# Fitting an antibody to a charged surface of ORF060

A binding site that mixes charged and nonpolar groups poses a double problem: the binder must cover the greasy patches while leaving polar groups with partners or access to water. ORF060, a protein from Bacilli, presented such a site to an antibody Fv, with lysines and acidic residues lying among aliphatic side chains on its helices and loops.

Target sequence (possibly a single domain of the protein): MDTNKLKSKLVYNKIDPSTLLDSLKEKGINISKSSYYKRMRGEVEFSLSEIRSIADILELTPEEIMDIFFN

Starting Fv: VH: QVQLVQSGAEVKKPGASVKLSCKASGFTFDDYAISWVRQAPGQGLEWMGEIYPGIDGTNYAQKFQGRVTITADTSTSTAYMELSSLRSEDTAVYYCARLESLTDRSSGGRLFQRLDSWGQGTLVTVSS VL: DIQMTQSPSSLSASVGDKVTITCHASQGISNALAWYQQKPGKAPKPLIYAASTLQSGVPSRFSGGGSGADYTLTISSLQPEDFATYYCQQLYRGSSTFGQGTKVEIK

Structure prediction before any mutation:
């Protein structure tokens, strides 16, 4: 995963980490703040359902999804 | 209670720099963006930029790109704005404000935001 | 940066009048628009976000509308405390922009 590209998309879309986690919760995905930071440090991978929901929230194109999560 | 407390008034000469501070309390600092907005005497609001402390990212207005630097210190819950190469036109009250985001299911889950809490403002006067 | 054109720049009205203020964005902003009220010597206060959602504690005489690039703030029956300057702000993506403001004065 390219963490810097994900962070850039968050800042561009004006989404802080807590807002991302709240939006994921509304989509039925529960990630604690600590679990989020583990993923951002590369200690744990995002699941496919998590990636899909993040992509919907950030309005990512298929190319952007591949570039961020499957690089 | 959400509070943003700003540093005191500054008097500067043209060509100098100023660095203002904005100390946050009553909320988790890393969870929100802090925006900087200025207002010259008798003029409207002018957005300068913002920082996301939890991801260490910034957005800047094109007008201030290259002159403004916004930083944050998460250990002290303090945001900073530095403006360089000051001119008399930079005389203004400078505000910091918290950007709060909410998810709205009626808009398809799109995130919408506003500056919900403002600091008291810091007057910066630039004169020769 | 997205340009925000707010009109009118000022208006005079009486208590009880209906007031409408408009903001036009240089491109569509997908309802990422907030409205603020500012009184002299004070920081702005939020009124509306998401184009039409009232901030908690804001009287119901305030309403927001519009979509795409064109947005409105309406005060259905102006009260003495509503004489102030009003600003729209776009928060779509990247940088943000305020409109130039609308001063609402006593007629």
């Amino acid at each position: 995963m390219d963490t810097n590209k994900l962070k850039s998309k968050l800042v561009y879309n004006k989404i802080d980490p807590s807002t991302l986690l709240d939006s994921l919760k509304e989509k039925g995905i529960n990630i604690s703040k600590s679990s989020y930071y583990k993923r951002m440090r590369g200690e744990v991978e995002f699941s496919l359902s998590e990636i899909r929901s993040i992509a919907d929230i950030l309005e990512l194109t298929p190319e952007e999804i591949m570039d961020i999560f499957f690089n | 209670q959400v509070q943003l407390v700003q540093s005191g008034a500054e008097v500067k000469k043209p060509g100098a720099s100023v660095k203002l501070s904005c100390k946050a309390s009553g909320f988790t600092f890393d969870d929100y963006a802090i925006s900087w907005v200025r207002q010259a005497p008798g003029q409207g609001l002018e957005w300068m930029g913002e920082i996301y402390p939890g991801i260490d990212g910034t957005n800047y207005a094109q007008k201030f790109q290259g002159r403004v630097t916004i930083t944050a210190d998460t250990s002290t819950s303090t945001a900073y704005m530095e403006l360089s190469s000051l001119r008399s036109e930079d005389t203004a009250v400078y505000y910091c404000a918290r950007l709060e985001s909410l998810t709205d299911r009626s808009s398809g889950g799109r995130l919408f935001q506003r500056l919900d809490s403002w600091g008291q403002g810091t007057l910066v006067t630039v004169s020769s | 940066d997205i340009q925000m054109t707010q009109s009118p720049s000022s208006l005079s009205a009486s208590v009880g009048d209906k007031v409408t203020i408009t903001c036009h964005a240089s491109q569509g902003i997908s309802n990422a628009l907030a409205w603020y009220q500012q009184k002299p010597g004070k920081a702005p206060k939020p009124l509306i976000y998401a184009a039409s959602t009232l901030q908690s504690g804001v009287p119901s005489r305030f309403s927001g509308g519009g979509s795409g690039a064109d947005y409105t703030l309406t005060i259905s029956s102006l009260q003495p405390e509503d004489f102030a300057t009003y600003y729209c702000q776009q928060l779509y993506r990247g940088s943000s922009t305020f409109g130039q403001g609308t001063k609402v004065e006593i007629k």

All structures here were modelled, and every change in binding was computed from them rather than measured. Residues are numbered sequentially along each chain, not by an antibody scheme. Those marked heavy or light belong to the binder.

In the starting model, the target stretch from Val11 to Thr19 lay at the center of the interface. Its Lys14 formed a salt bridge with heavy Glu50, heavy Tyr52 and Ile55 covered nonpolar surface nearby, and heavy Asp31 and light Arg93 paired with target Lys33 and Glu59, respectively. Each variant was made from the current lead, initially this design, and compared with it.

## 1. Heavy Thr103→Ile

Heavy Thr103, in CDR-H3, only grazed target Ser23 and Glu26. The swap to isoleucine was predicted to be neutral and was not kept. The new side chain rested against target Asp22, but a hydrocarbon probably had little to gain on this polar edge of the site.

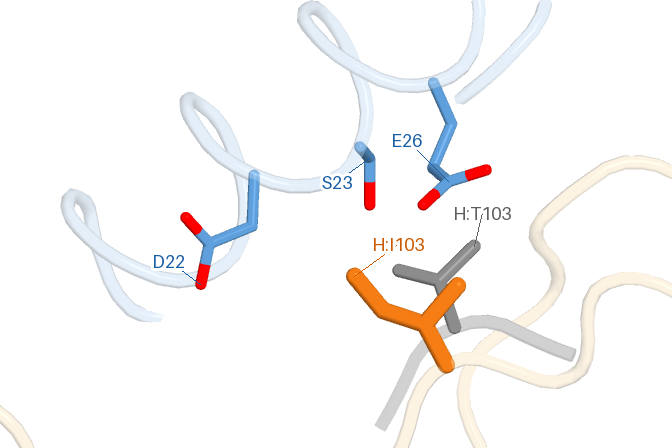
Heavy Thr103→Ile near target Asp22, Ser23 and Glu26, with the old side chain in gray, the new one in orange and target residues in blue. Dashes in these pictures mark polar contacts in a single prediction; some don't hold up in repeat predictions, and the text doesn't count them.

## 2. Heavy Ala33→Ser

In CDR-H1, heavy Ala33 made only glancing contact with target Asp16. The serine variant scored about level with the current lead in silico, so alanine stayed. Serine remained at the fringe of Asp16, its hydroxyl finding no evident target partner, while heavy Gln113 stopped packing against target Lys14.

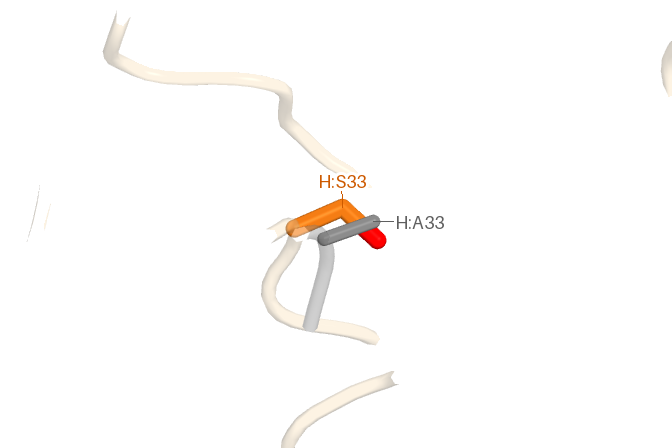
Heavy Ala33→Ser, with no target residue close enough to be drawn.

## 3. Heavy Thr103→Lys

This swap put a positive charge in place of the threonine that brushed target Ser23 and Glu26. Predicted binding was essentially unchanged, and the variant was set aside. Lysine did pack against Glu26 and form a salt bridge with it. Elsewhere, heavy Ser101 gained a hydrogen bond to the target Lys14 backbone and heavy Tyr52 lost contact with target Ile15. An ion pair at the rim competes with water, which may explain the small return.

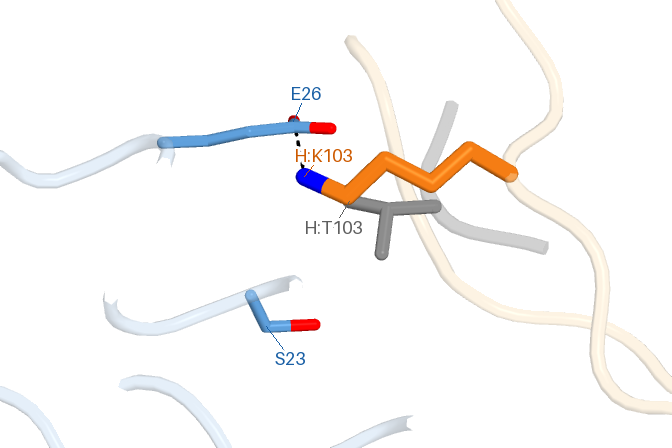
Heavy Thr103→Lys beside target Ser23 and Glu26.

## 4. Heavy Tyr52→Asp

Heavy Tyr52, in CDR-H2, lay against target Val11, Lys14, Ile15 and Asp16. Exchanging it for aspartate caused a large predicted loss, and the complex could no longer be modelled reliably. The swap probably removed a broad packing surface while also bringing a negative charge close to Asp16. Tyrosine was retained.

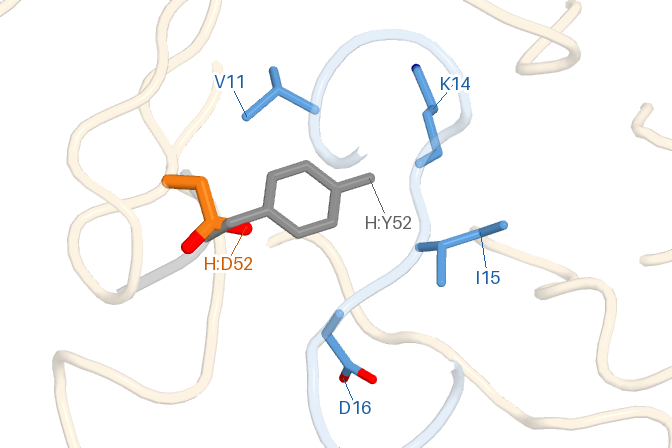
Heavy Tyr52→Asp with target Val11, Lys14, Ile15 and Asp16.

## 5. Heavy Thr103→His

Histidine was next substituted for heavy Thr103, with its faint contacts to target Ser23 and Glu26. The computed effect was negligible, leaving the current lead in place. The imidazole packed against both residues and hydrogen-bonded to Ser23, but heavy Gln113 lost its bond to the target Lys14 backbone. Nonpolar, charged and aromatic replacements had now fared alike, suggesting that this position contributed little.

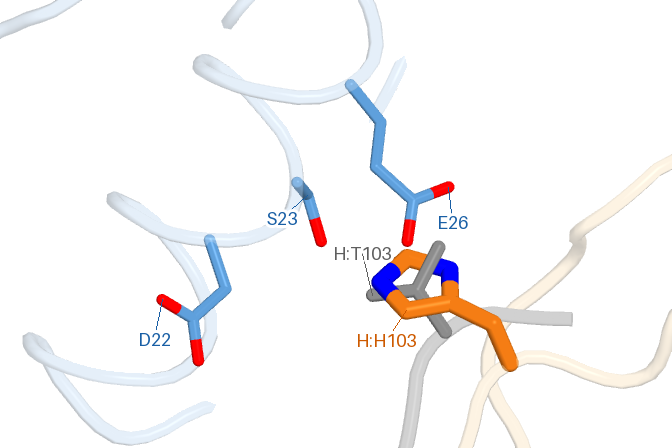
Heavy Thr103→His near target Asp22, Ser23 and Glu26.

## 6. Heavy Gly54→Trp

Heavy Gly54, in CDR-H2, lay just within reach of target Pro17 and Tyr37. With tryptophan there, the variant severely underperformed in silico and was discarded. No dependable binding geometry emerged. The indole may have found no room, or the loop may have needed a backbone conformation that glycine adopts most easily.

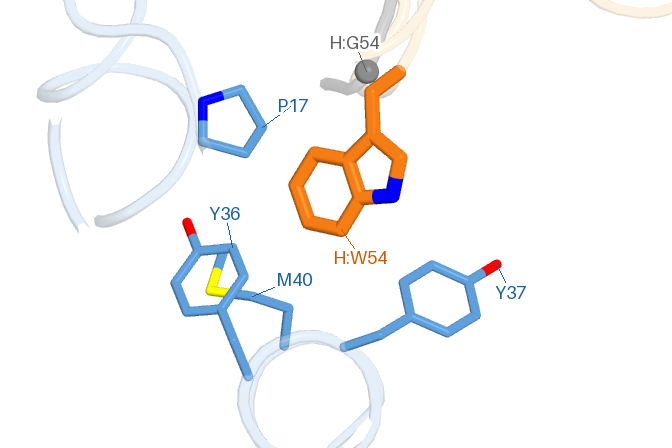
Heavy Gly54→Trp with target Pro17, Tyr36, Tyr37 and Met40.

## 7. Heavy Gly57→Phe

Further along the same loop, heavy Gly57 skimmed target Val11. Phenylalanine was expected to reduce affinity sharply, so glycine was kept. The model could not settle on a placement for the binder. Although a phenyl ring suits valine chemically, it plausibly crowded the target helix or distorted the loop.

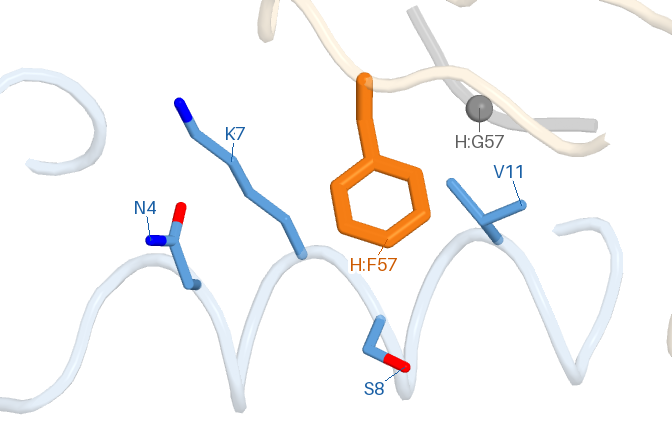
Heavy Gly57→Phe facing target Asn4, Lys7, Ser8 and Val11.

## 8. Light Leu91→Arg

Light Leu91, in CDR-L3, made marginal contact with target Lys14. Arginine was predicted to be strongly deleterious and was rejected. The resulting complex was too uncertain for contacts to be assigned. A long cationic side chain might have repelled Lys14 or disturbed the groups holding it.

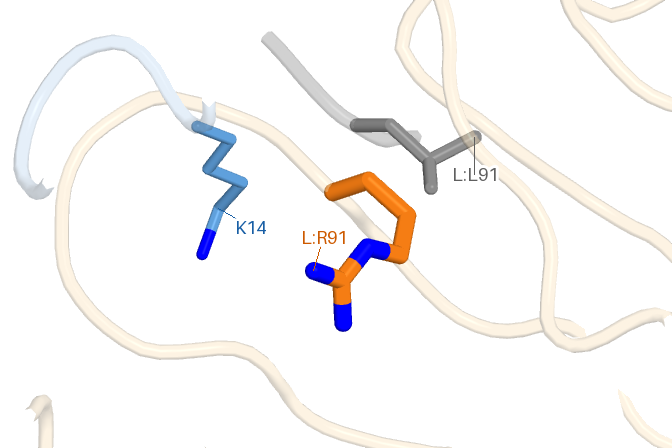
Light Leu91→Arg beside target Lys14.

## 9. Heavy Tyr52→Trp

Here a larger aromatic replaced the tyrosine that covered target Val11, Lys14, Ile15 and Asp16. The variant scored clearly below the current lead in silico, though the drop was smaller than with aspartate, and it was not kept. Again the binding geometry was unreliable. Taken together, the two swaps suggested that an aromatic ring helped here, but that tyrosine's particular size and shape also mattered.

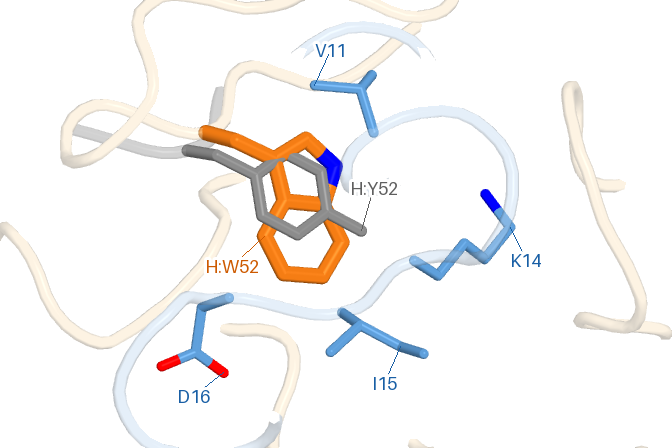
Heavy Tyr52→Trp with target Val11, Lys14, Ile15 and Asp16.

## 10. Heavy Tyr32→Phe

Heavy Tyr32, in CDR-H1, sat at the edge of target Asp16. Removing its hydroxyl by a swap to phenylalanine made no appreciable difference to predicted binding, and the current lead stood. The ring kept the same faint contact, implying that the hydroxyl had done little at the interface.

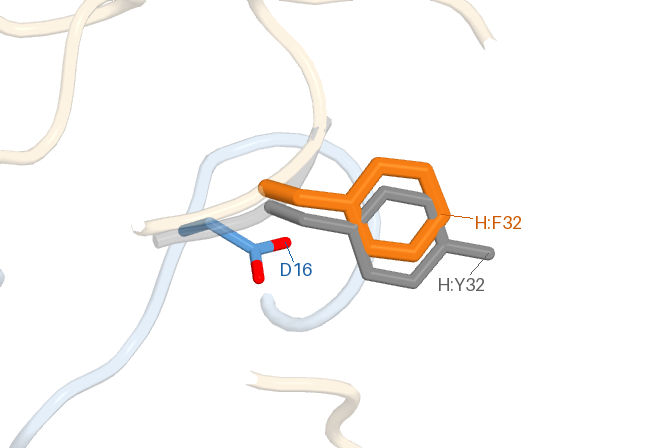
Heavy Tyr32→Phe near target Asp16.

## 11. Light Tyr92→Arg

In CDR-L3, light Tyr92 scarcely reached target Lys14. Its replacement by arginine was predicted to be neutral and was not adopted. The new side chain formed a salt bridge with target Glu59. Because light Arg93 already paired with that carboxylate, a further cation may have been redundant.

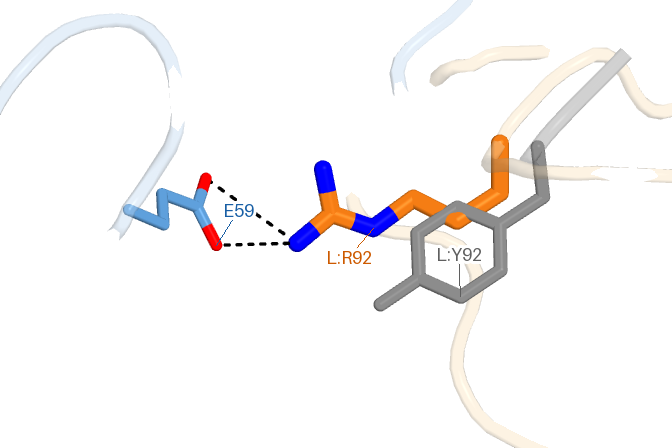
Light Tyr92→Arg with target Glu59.

## 12. Light Arg93→Asp

Light Arg93 packed against target Tyr12, hydrogen-bonded to Asn13 and formed a salt bridge with Glu59. Reversing its charge with aspartate brought a steep predicted loss, so arginine remained. No trustworthy model of the complex was obtained. The short acidic side chain probably could not reproduce those interactions and would have been repelled by Glu59.

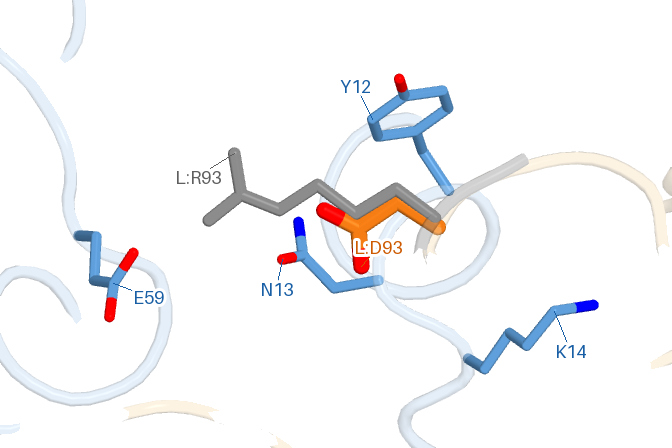
Light Arg93→Asp with target Tyr12, Asn13, Lys14 and Glu59.

## 13. Heavy Gln113→Trp

Heavy Gln113, in CDR-H3, packed against target Lys14 and hydrogen-bonded to its backbone. The swap to tryptophan was expected to enhance affinity greatly, and this variant became the current lead.

Tryptophan preserved both interactions. Meanwhile, heavy Ser101 gained a hydrogen bond to target Thr19, and heavy Tyr52 lost its packing against target Ile15. These changes alone did not explain so large a gain. One reasonable inference was that the rigid indole covered the hydrocarbon portion of Lys14 more fully than glutamine had, while still offering an NH donor to the backbone.

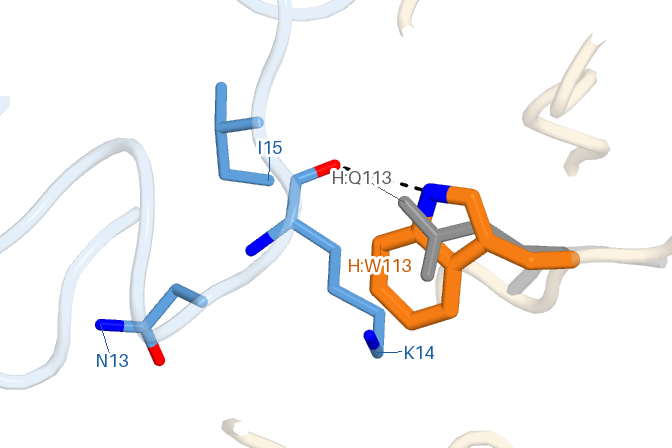
Heavy Gln113→Trp with target Asn13, Lys14 and Ile15.

## 14. Heavy Leu111→Phe

In the current lead, heavy Leu111 of CDR-H3 rested against target Thr19. Phenylalanine fell far below it in silico and was not carried forward. The ring made no persistent contact with the target. Both side chains are hydrophobic, so shape was the likelier cause: a flat, rigid ring may not have fitted where branched leucine did.

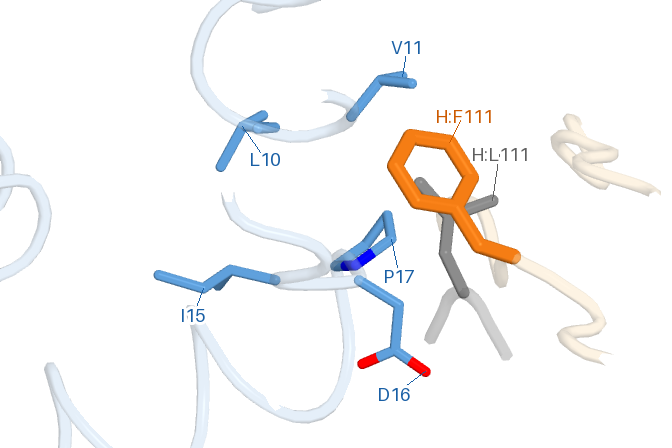
Heavy Leu111→Phe, with the old binder laid onto the new pose and target Leu10, Val11, Ile15, Asp16 and Pro17 drawn.

## 15. Heavy Ala33→Ser

Heavy Ala33, still only brushing target Asp16, was again changed to serine, now alongside heavy Trp113. The swap was predicted to be beneficial, and the variant carrying both changes became the current lead.

Serine itself stayed marginal to Asp16, and the new contacts came from its neighbors. Heavy Asp31 gained a backbone-to-backbone hydrogen bond with target Ser18 and packed against target Lys33, while heavy Tyr32 settled against Ser18. Serine may therefore have acted indirectly, by adjusting CDR-H1. Its earlier neutral result suggested that the benefit depended on the Trp113 background, although the contacts did not reveal why.

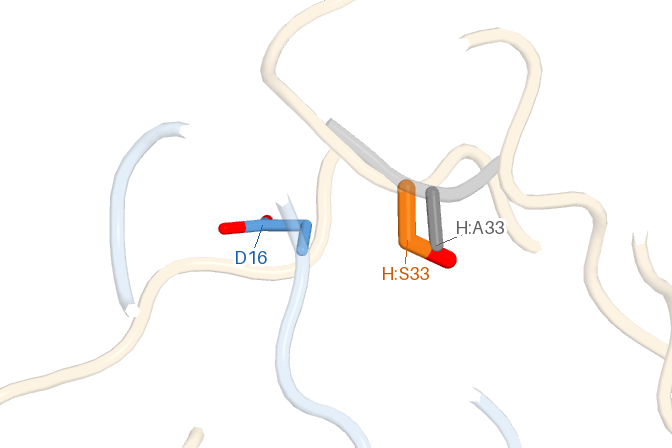
Heavy Ala33→Ser near target Asp16.

## 16. Heavy Trp113→Lys

Heavy Trp113 now packed against target Lys14 and Ile15 and hydrogen-bonded to the Lys14 backbone. Lysine in its place produced a large predicted loss, so tryptophan was retained.

The new side chain still touched Lys14 but lost the hydrogen bond and the Ile15 contact, and heavy Leu99 no longer packed against Lys14. Heavy Tyr52 and Leu111 picked up contact with Ile15, and heavy Thr103 with target Glu26, without making up the deficit. A flexible cation beside another lysine was probably a poor substitute for a broad, uncharged ring.

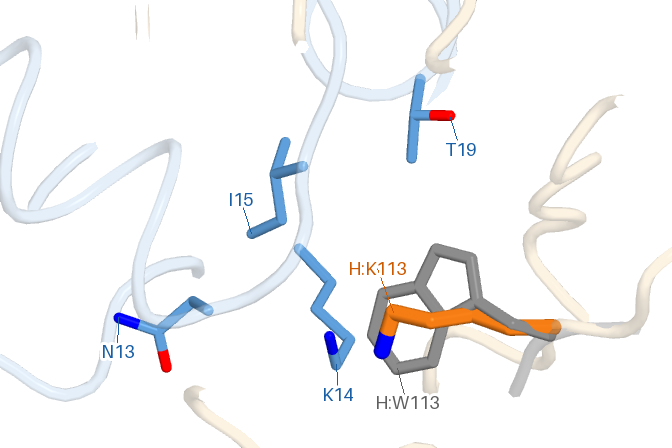
Heavy Trp113→Lys with target Asn13, Lys14, Ile15 and Thr19.

## The resulting design

The best design was variant 15, carrying heavy Ala33→Ser + Gln113→Trp. It far outperformed the starting Fv in silico, and its interface was modelled with confidence.

Final Fv: VH: QVQLVQSGAEVKKPGASVKLSCKASGFTFDDYSISWVRQAPGQGLEWMGEIYPGIDGTNYAQKFQGRVTITADTSTSTAYMELSSLRSEDTAVYYCARLESLTDRSSGGRLFWRLDSWGQGTLVTVSS VL: DIQMTQSPSSLSASVGDKVTITCHASQGISNALAWYQQKPGKAPKPLIYAASTLQSGVPSRFSGGGSGADYTLTISSLQPEDFATYYCQQLYRGSSTFGQGTKVEIK

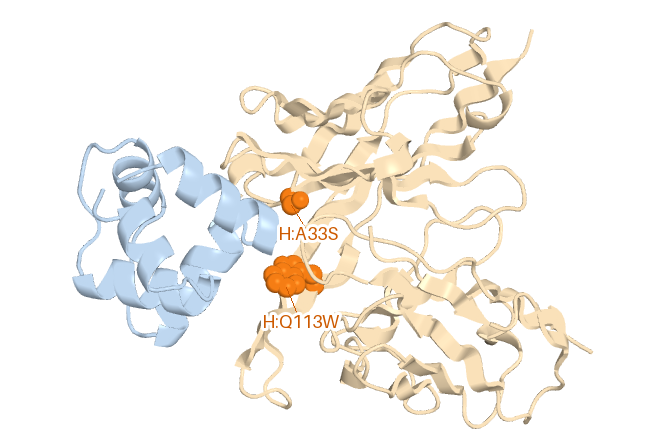
The final complex, with the target in pale blue, the binder in pale orange and the side chains that differ from the start as orange spheres.

## What this target favored in a binder

The predictions favored an interface built around target Lys14. Heavy Glu50 paired with its charge, heavy Tyr52, Leu99 and Trp113 packed against it, and heavy Trp113 and light Gly94 hydrogen-bonded to its backbone. The largest predicted gain came at heavy 113, from a large aromatic able to donate a hydrogen bond.

Around this center, the models preferred tyrosine at heavy 52, branched leucine at heavy 111 and arginine at light 93, facing target Tyr12, Asn13 and Glu59. Serine at heavy 33 helped only once Trp113 was present. Heavy Ile55 covered the patch around target Leu10, Val11 and Pro17, and heavy Asp31 engaged target Ser18, Lys33 and Tyr37, though neither position was varied.

The predictions argued against bulky rings in place of heavy Gly54, Gly57 or Leu111, cations at light 91 or heavy 113 beside Lys14, and aspartate at heavy 52 or light 93. Extra contacts at heavy 103 and light 92 brought no computed advantage. What the models rewarded most was well-fitted packing around Lys14 with its polar partners preserved.